The target is SsgG, a protein from Streptomyces sp. NRRL F-5122; the sequence used here may represent a single domain. Its binding site consists mostly of nonpolar side chains on β-strands, bordered by polar residues and loops. The binder is a nanobody of 118 residues, numbered sequentially along the chain rather than by an antibody scheme. All structures and effects described here are predictions, untested by experiment.

Target sequence: MGYPDLELNVCLTLAVTSDLQVRVPARFSYVCADPYAVQVSFHITSDRVVQWTFARELLDQGMTAATGIGDVRIAPIQPSLGRHFSIELKSPDGFARLEGPVAPIRAWIAKTHEAVPTGSETALLDLDRFLEERSGR

Starting nanobody: QVQLQESGGGLVQAGGSLRLSCAGSGRLDSIFIVAWFRQAPGKEREFVSSIRFDDGKKVYRDSVKGRFTIARDNAANAVYLQMNSLKPEDTAVYYCAAIGIDSLLVYWGQGTQVTVSS

A model of the two together, with the target as the first chain:
């Protein structure tokens, strides 16, 4: 039993400073077989892709309130306006701030919840195991 | 670990020239953009110039166009900022920043002081 892949293409902005901002096409991907995670592919050039994996819950909560501990933090930029969000990525020697629109991300996350509701993630994995055990007959 | 190091700063008379260098420690196999910024005392850090490695596109702050030239040294994986016709208002700490093509992370150098006396 398979579930469809869900994809969203959106252009994010890498905000180096207020004076230097770089457009970064991004693809968000959700696969029901890995129900807790969202993958984001950042297309820096025509032949180079950077991939980060986020918890679905981190991305979801980050659209409305500052969320995350450690290397990944996601937050709305002006919560009262609710139009844009930031993703901050950290390492010991580097830092990135990416900005993007809230509305398409929230709409896309809602589609992931239609496919795999919150609280049902483990049940889907258990169902797949159950079906495999039955098909082994 | 990636570390950037600036060099070439110093004291120079107005009308003079300096050449700043930005180099990474170890081997930086992929760089997407290198940019120069500067910060004078009591002022915000401001963009000076950038070079994009995939197409060679160069950008300059208007106040430095025609006086400053950014260039890449492919063999050294380093970037230079040639600063000609220097003015007292160019006095600042100059910082380089690099964006890694494999990470999206921005790496900053420590800064090098440029002082232009009248």
């Amino acid at each position: 039993m398979g579930y469809p892949d869900l994809e969203l293409n959106v252009c994010l902005t890498l905000a180096v400073t207020s004076d230097l901002q770089v457009r970064v096409p991004a693809r968000f991907s959700y696969v029901c077989a890995d129900p807790y995670a969202v993958q984001v592919s950042f297309h820096i050039t025509s032949d180079r892709v950077v991939q980060w994996t986020f918890a679905r819950e981190l991305l979801d909560q980050g659209m409305t309130a500052a969320t995350g501990i450690g290397d990944v933090r996601i937050a709305p930029i002006q919560p009262s306006l609710g139009r844009h969000f930031s993703i901050e990525l950290k390492s010991p020697d580097g830092f990135a701030r990416l900005e993007g629109p809230v509305a398409p991300i929230r709409a896309w996350i809602a589609k992931t919840h239609e496919a795999v509701p919150t609280g049902s993630e483990t049940a889907l994995l258990d169902l797949d195991r159950f079906l495999e055990e039955r098909s082994g007959r | 670990q990636v570390q950037l190091q600036e060099s070439g700063g110093g004291l120079v008379q107005a009308g003079g020239s300096l050449r700043l260098s930005c180099a990474g420690s170890g081997r930086l196999d992929s760089i997407f953009i290198v940019a120069w910024f500067r910060q004078a005392p009591g002022k915000e850090r401001e963009f000076v110039s950038s070079i994009r490695f995939d197409d060679g596109k160069k950008v300059y702050r208007d106040s430095v166009k025609g006086r400053f030239t950014i260039a890449r040294d492919n063999a050294a994986n380093a970037v230079y900022l040639q600063m000609n016709s220097l003015k007292p208002e160019d006095t600042a700490v100059y910082y380089c920043a690099a964006i890694g093509i494999d990470s999206l992370l921005v790496y900053w150098g420590q800064g090098t002081q440029v002082t232009v006396s009248s």

The nanobody's third complementarity-determining region (CDR3) lies across the target's Leu14, Val16, Phe42, Ile44 and Leu98, reaching Arg48 and the stretch from Leu89 to Phe95. Phe32 in CDR1 meets the target's Val22, Ile44 and Thr45, while framework residues Phe37, Phe47 and Trp108 cover its Thr17, Asp19 and Leu20. Each mutant is made from, and compared with, the best design so far, called the working design.

We begin by changing leucine 104 to arginine. The leucine rests against the target's Phe42, Ile44 and Leu98. When this mutation is introduced, predicted binding is greatly weakened. No reliable complex emerges, probably because a charged group is costly to bury among nonpolar side chains.

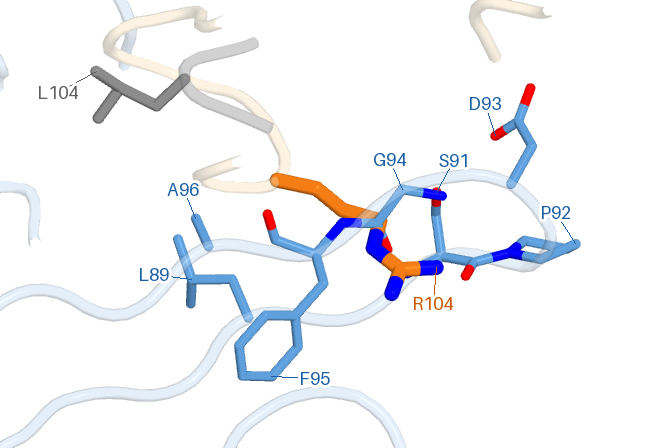
Leucine 104 to arginine, overlaid on the earlier pose near target residues Leu89 to Ala96, with the old side chain gray, the new one orange and the target blue. Each close-up shows one of several predicted models, with close polar atoms joined by dashes; the text counts only contacts that most of the models share.

The next mutant combines phenylalanine 32 to tyrosine, isoleucine 99 to valine, leucine 104 to phenylalanine and valine 106 to arginine. The original residues cover much of the target's nonpolar surface, including Leu14, Val16, Val22, Phe42 and Ile44. With these mutations introduced, predicted affinity falls sharply. The binder cannot be placed with confidence, and no single change can be blamed.

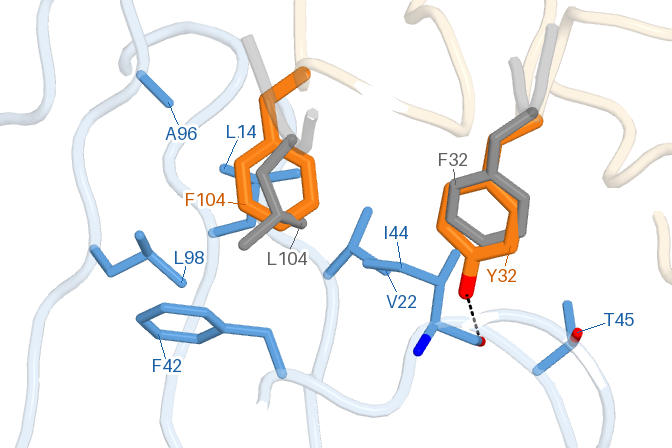
Leucine 104 to phenylalanine and phenylalanine 32 to tyrosine, with target Val22, Phe42, Ile44 and Thr45.

Consider leucine 105 to arginine, where the leucine lies against the target's Leu89, Gly94 and Phe95. With this mutation applied, binding is expected to be much reduced. The arginine hydrogen-bonds to the target's Ser91 and touches Asp93 instead. These polar contacts apparently cannot repay the lost nonpolar packing.

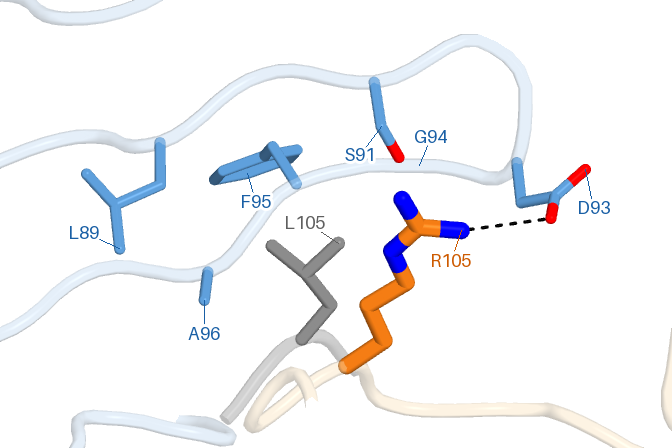
Leucine 105 to arginine, with target Leu89, Ser91, Asp93 and Phe95.

Leucine 104 to tyrosine places an aromatic residue where the leucine meets the target's Phe42, Ile44 and Leu98. Put simply, the binder is predicted to hold far less tightly. Its position becomes uncertain, suggesting that the space cannot accommodate the rigid ring or satisfy its hydroxyl group.

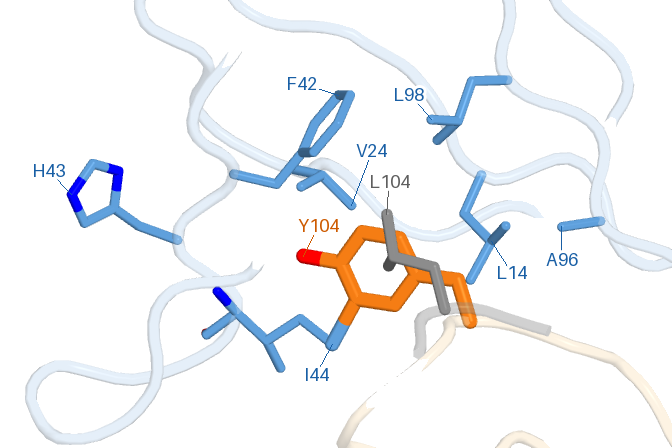
Leucine 104 to tyrosine, with target Phe42, Ile44 and Leu98.

Valine 106 to methionine alters a residue that touches the target's Val16 and forms a main-chain hydrogen bond with its Phe95. According to the model, this mutation likely diminishes binding. Methionine keeps both interactions, but the binder's Phe37 loses target Leu20, and its Phe47 loses a hydrogen bond to target Asp19. Despite small gains elsewhere, the longer side chain may unsettle the framework's fit.

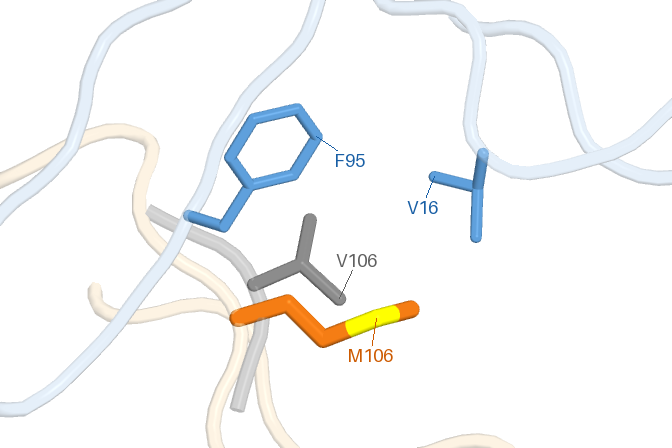
Valine 106 to methionine, with target Val16 and Phe95.

Now take serine 30 to lysine, arginine 52 to methionine, isoleucine 101 to glutamate and serine 103 to leucine together. Of the original residues, only Ile101 makes substantial contact, with the target's Ile44 and Arg48. Against the working design, this mutant is predicted to lose heavily. No dependable arrangement is found. A carboxylate beside the target's Ile44 could be unfavorable, but its effect is not isolated.

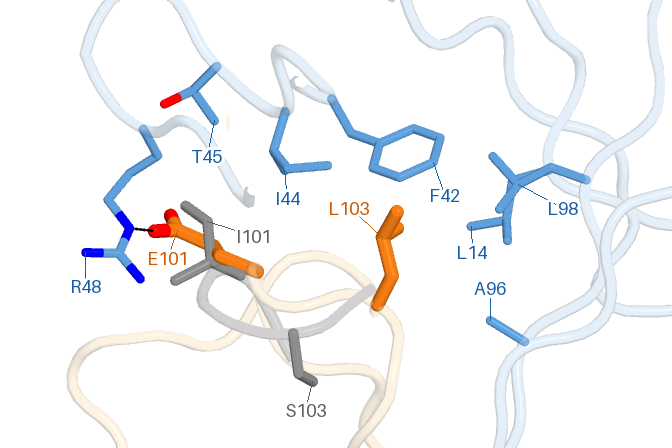
Isoleucine 101 to glutamate and serine 103 to leucine, with target Phe42, Ile44 and Arg48.

Another mutant carries isoleucine 101 to tryptophan, leucine 104 to proline, valine 106 to serine and tyrosine 107 to tryptophan. The original residues span the site from the target's Arg48 through Phe42 and Val16 to Asp93. When these mutations are introduced, modelled binding is much weaker. The binder shifts, with Trp101 taking over the target's Phe42 and Leu98 while positions 104, 106 and 107 largely disengage. One well-buried ring seems a poor substitute for contact along the loop.

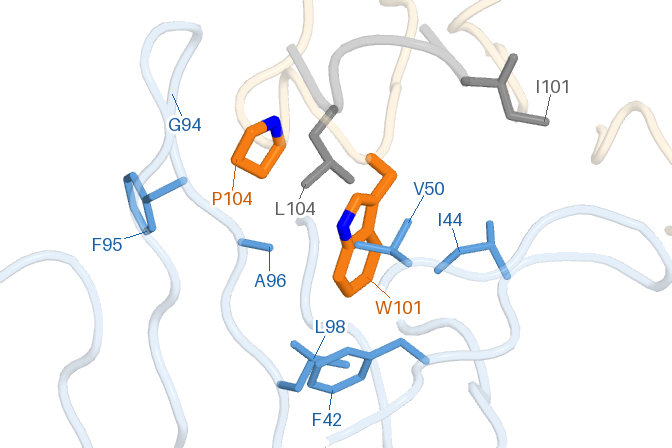
Isoleucine 101 to tryptophan and leucine 104 to proline, with the earlier binder overlaid on the new pose near target Phe42, Ile44 and Leu98.

Serine 30 to proline, glycine 100 to serine, aspartate 102 to isoleucine and tyrosine 107 to methionine are next combined. Asp102 forms a salt bridge with the target's Arg48, and Tyr107 lies against its Asp93 and Gly94; the other two make little or no contact. With these mutations introduced, predicted affinity holds about steady, and the working design is retained. The salt bridge and tyrosine packing disappear, while the backbone of binder Ser103 gains a hydrogen bond to target Trp52. Either the lost contacts matter little or the gains offset them.

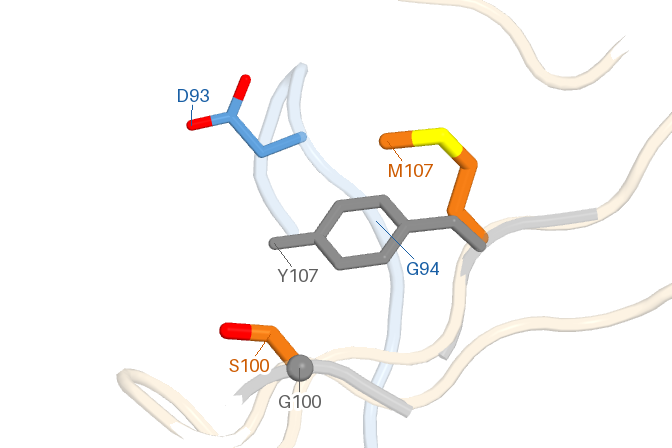
Tyrosine 107 to methionine and glycine 100 to serine, with target Asp93 and Gly94.

The following mutant joins serine 103 to tryptophan, leucine 104 to phenylalanine, leucine 105 to phenylalanine and tyrosine 107 to glutamine. The serine only grazes the target, whereas the others cover its Phe42 region and the loop around Gly94. With these mutations applied, computed binding is greatly reduced. The binder moves: Trp103 occupies the surface formerly held by Leu104, Phe104 turns to the target's Val50 and Trp52, and positions 105 and 107 lose most or all contact. The added bulk probably forces CDR3 out of register.

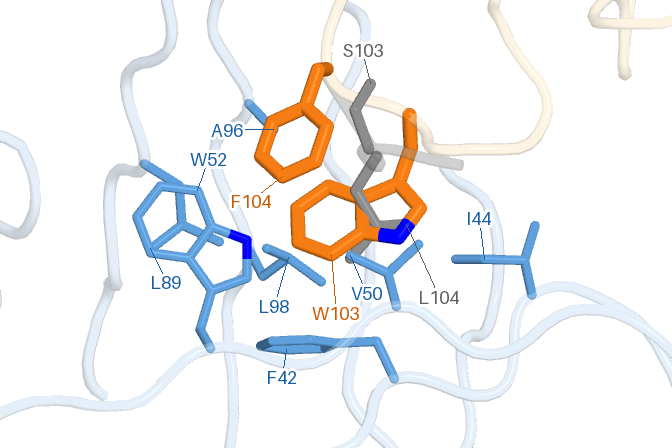
Leucine 104 to phenylalanine and serine 103 to tryptophan, with target Phe42, Val50, Trp52 and Leu98.

Leucine 104 to glutamate puts a negative charge in place of the side chain that meets the target's Phe42, Ile44 and Leu98. In short, the binder is expected to stick far less tightly. As with arginine, no convincing complex forms, so this nonpolar surface appears to reject charge of either sign.

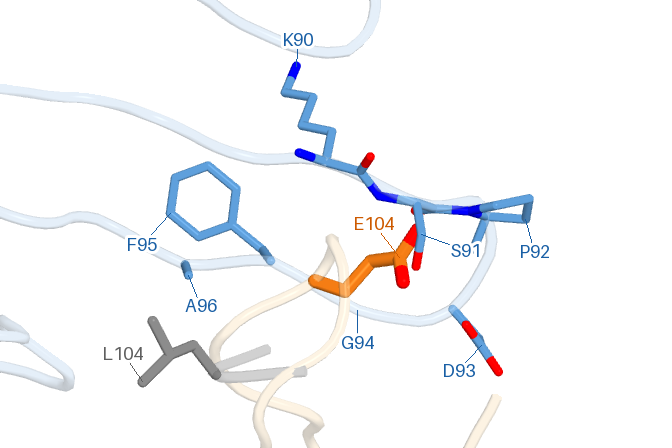
Leucine 104 to glutamate, overlaid on the earlier pose near target residues Lys90 to Ala96.

Serine 103 to isoleucine enlarges a residue that just brushes the target's Val50 and Trp52. From what the model says, binding likely diminishes greatly. The isoleucine makes no firmer contact, and the neighboring Leu105 trades the target's Leu89 for Ala96. Branching near the backbone may strain the loop, although the contacts do not explain so large a loss.

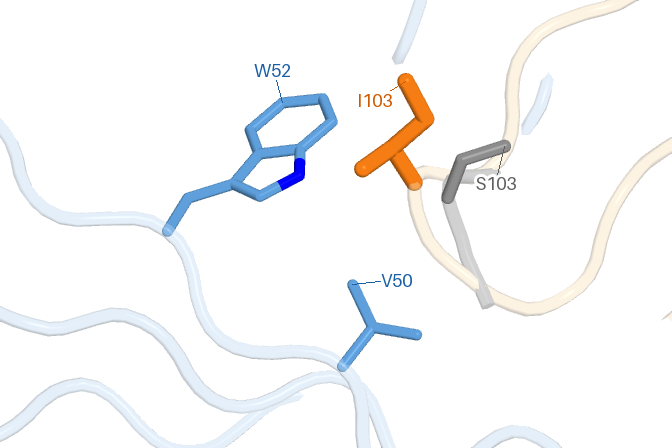
Serine 103 to isoleucine, with target Val50 and Trp52.

Valine 106 to proline alters the backbone as well as the side chain of the residue that touches target Val16 and pairs with target Phe95. Against the working design, the mutant loses badly on predicted binding. The model finds no trustworthy placement. Proline lacks an amide hydrogen and restricts backbone angles, and either property could disrupt the main-chain pairing.

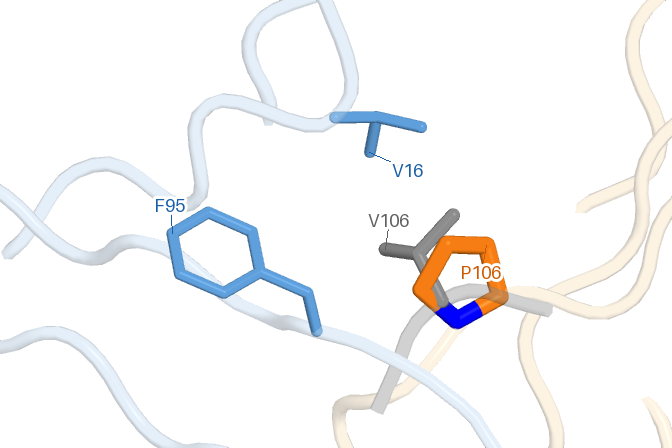
Valine 106 to proline, with target Val16 and Phe95.

In CDR2, arginine 52 to lysine changes a residue in marginal contact with the target's Ile44. When this mutation is introduced, predicted binding is essentially unchanged, and it is not adopted. The lysine makes no lasting contact, consistent with a peripheral position that accepts either basic residue.

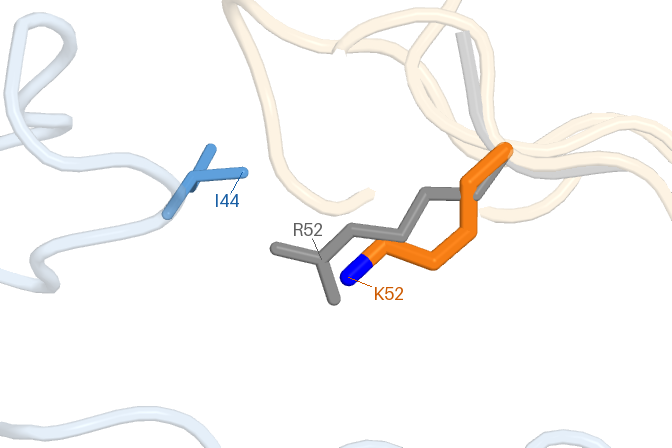
Arginine 52 to lysine, with target Ile44.

Leucine 105 to serine substitutes a small polar group for the side chain adjoining the target's Leu89, Gly94 and Phe95. With serine introduced, computed affinity falls steeply. The serine hydrogen-bonds to the target backbone at Gly94 and Phe95 but cannot reach Leu89. Again, new hydrogen bonds seem not to compensate for lost packing.

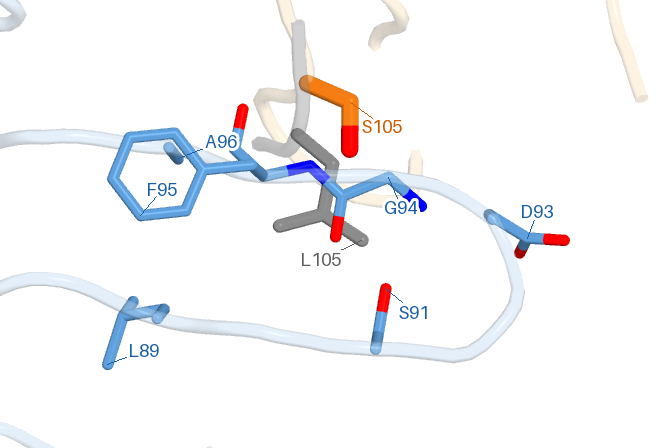
Leucine 105 to serine, with target Leu89, Gly94 and Phe95.

Leucine 105 to alanine shortens the same side chain, by the target's Leu89 and Phe95, while keeping it nonpolar. With this mutation applied, binding is expected to be strongly reduced. Of the leucine's partners, only Gly94 remains in contact. Taken with arginine and serine, this suggests that the position needs both nonpolar character and sufficient reach.

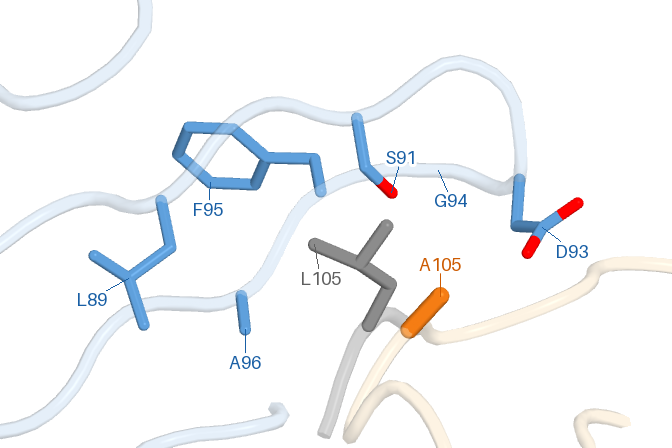
Leucine 105 to alanine, with target Leu89, Gly94 and Phe95.

Serine 103 to aspartate adds a charge where the serine lightly touches the target's Val50 and Trp52. Put simply, the binder is predicted to stick more tightly, and this mutant becomes the working design. The backbone of Asp103 hydrogen-bonds to target Trp52, while Leu104 gains target Leu14 and Leu105 gains target Ala96. Since the new bond involves the main chain, aspartate may act by favoring a loop shape that isoleucine does not.

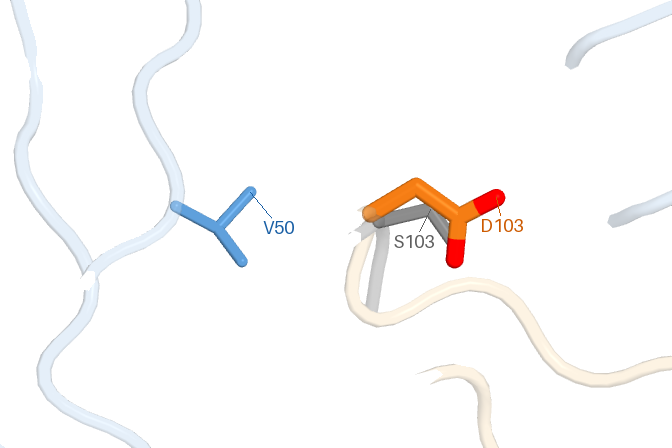
Serine 103 to aspartate, with target Val50.

Leucine 104 to isoleucine is made in this background, where the leucine touches the target's Leu14, Val24, Phe42, Ile44 and Leu98. According to the model, the mutation likely enhances binding, and it is carried forward. Isoleucine retains Val24, Phe42 and Ile44 but gives up the others, so the contacts alone do not explain the gain. It preserves the size and nonpolar character that the charged and aromatic replacements alter, and its branching may suit an extended backbone.

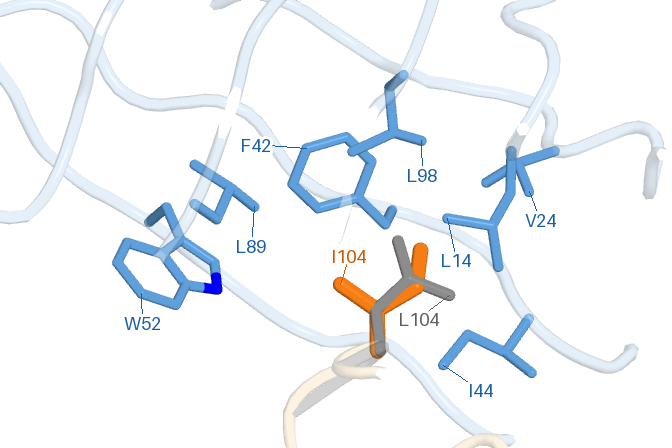
Leucine 104 to isoleucine, with target Val24, Phe42, Ile44 and Leu98.

We then combine isoleucine 31 to phenylalanine, phenylalanine 53 to isoleucine, isoleucine 101 to leucine and aspartate 102 to glutamate. Positions 31 and 53 have no steady target contact; Ile101 leans on the target's Arg48, with which Asp102 forms a salt bridge. Against the working design, this mutant wins on predicted binding, and all four mutations are kept. Leu101 touches both Ile44 and Arg48 of the target, Glu102 preserves the salt bridge, and binder Asp54 loses target Thr45. A closer fit around Arg48 is plausible, but no single mutation can be credited.

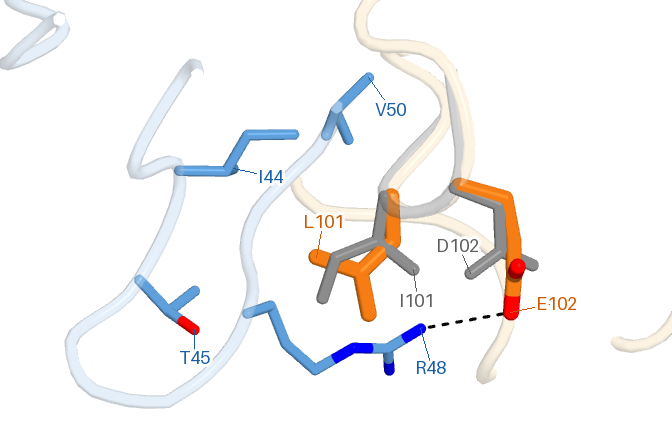
Isoleucine 101 to leucine and aspartate 102 to glutamate, with target Ile44 and Arg48.

This mutant is the best design overall. It carries Phe31, Ile53, Leu101, Glu102, Asp103 and Ile104, has a confidently modelled interface, and is predicted to bind far better than the starting nanobody.

Final nanobody: QVQLQESGGGLVQAGGSLRLSCAGSGRLDSFFIVAWFRQAPGKEREFVSSIRIDDGKKVYRDSVKGRFTIARDNAANAVYLQMNSLKPEDTAVYYCAAIGLEDILVYWGQGTQVTVSS

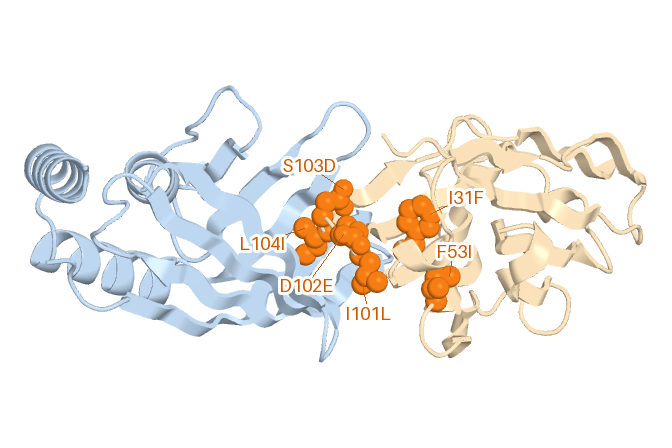
The final complex, with the target pale blue, the binder pale orange and side chains that differ from the start as orange spheres.

For this target, the predictions favor an interface carried by binder positions 104 to 106, each with a branched aliphatic side chain. Isoleucine is preferred at 104, against the target's Val24, Phe42 and Ile44. Leucine at 105 reaches the target's Leu89 and Phe95, and valine at 106 covers its Val16 while pairing with the backbone of Phe95. Aspartate is favored at 103, beside target Trp52. The best design also has leucine at 101 and an acidic residue at 102 facing target Arg48, although that salt bridge may be dispensable. Binder Phe32, Ile99, Tyr107 and the framework aromatics supply surrounding contacts whose individual importance is untested.

The predictions argue against charge or an aromatic ring at 104, small or charged residues at 105, proline or methionine at 106, and isoleucine at 103. More generally, they disfavor bulk that displaces CDR3 and hydrogen bonds gained at the expense of its nonpolar packing.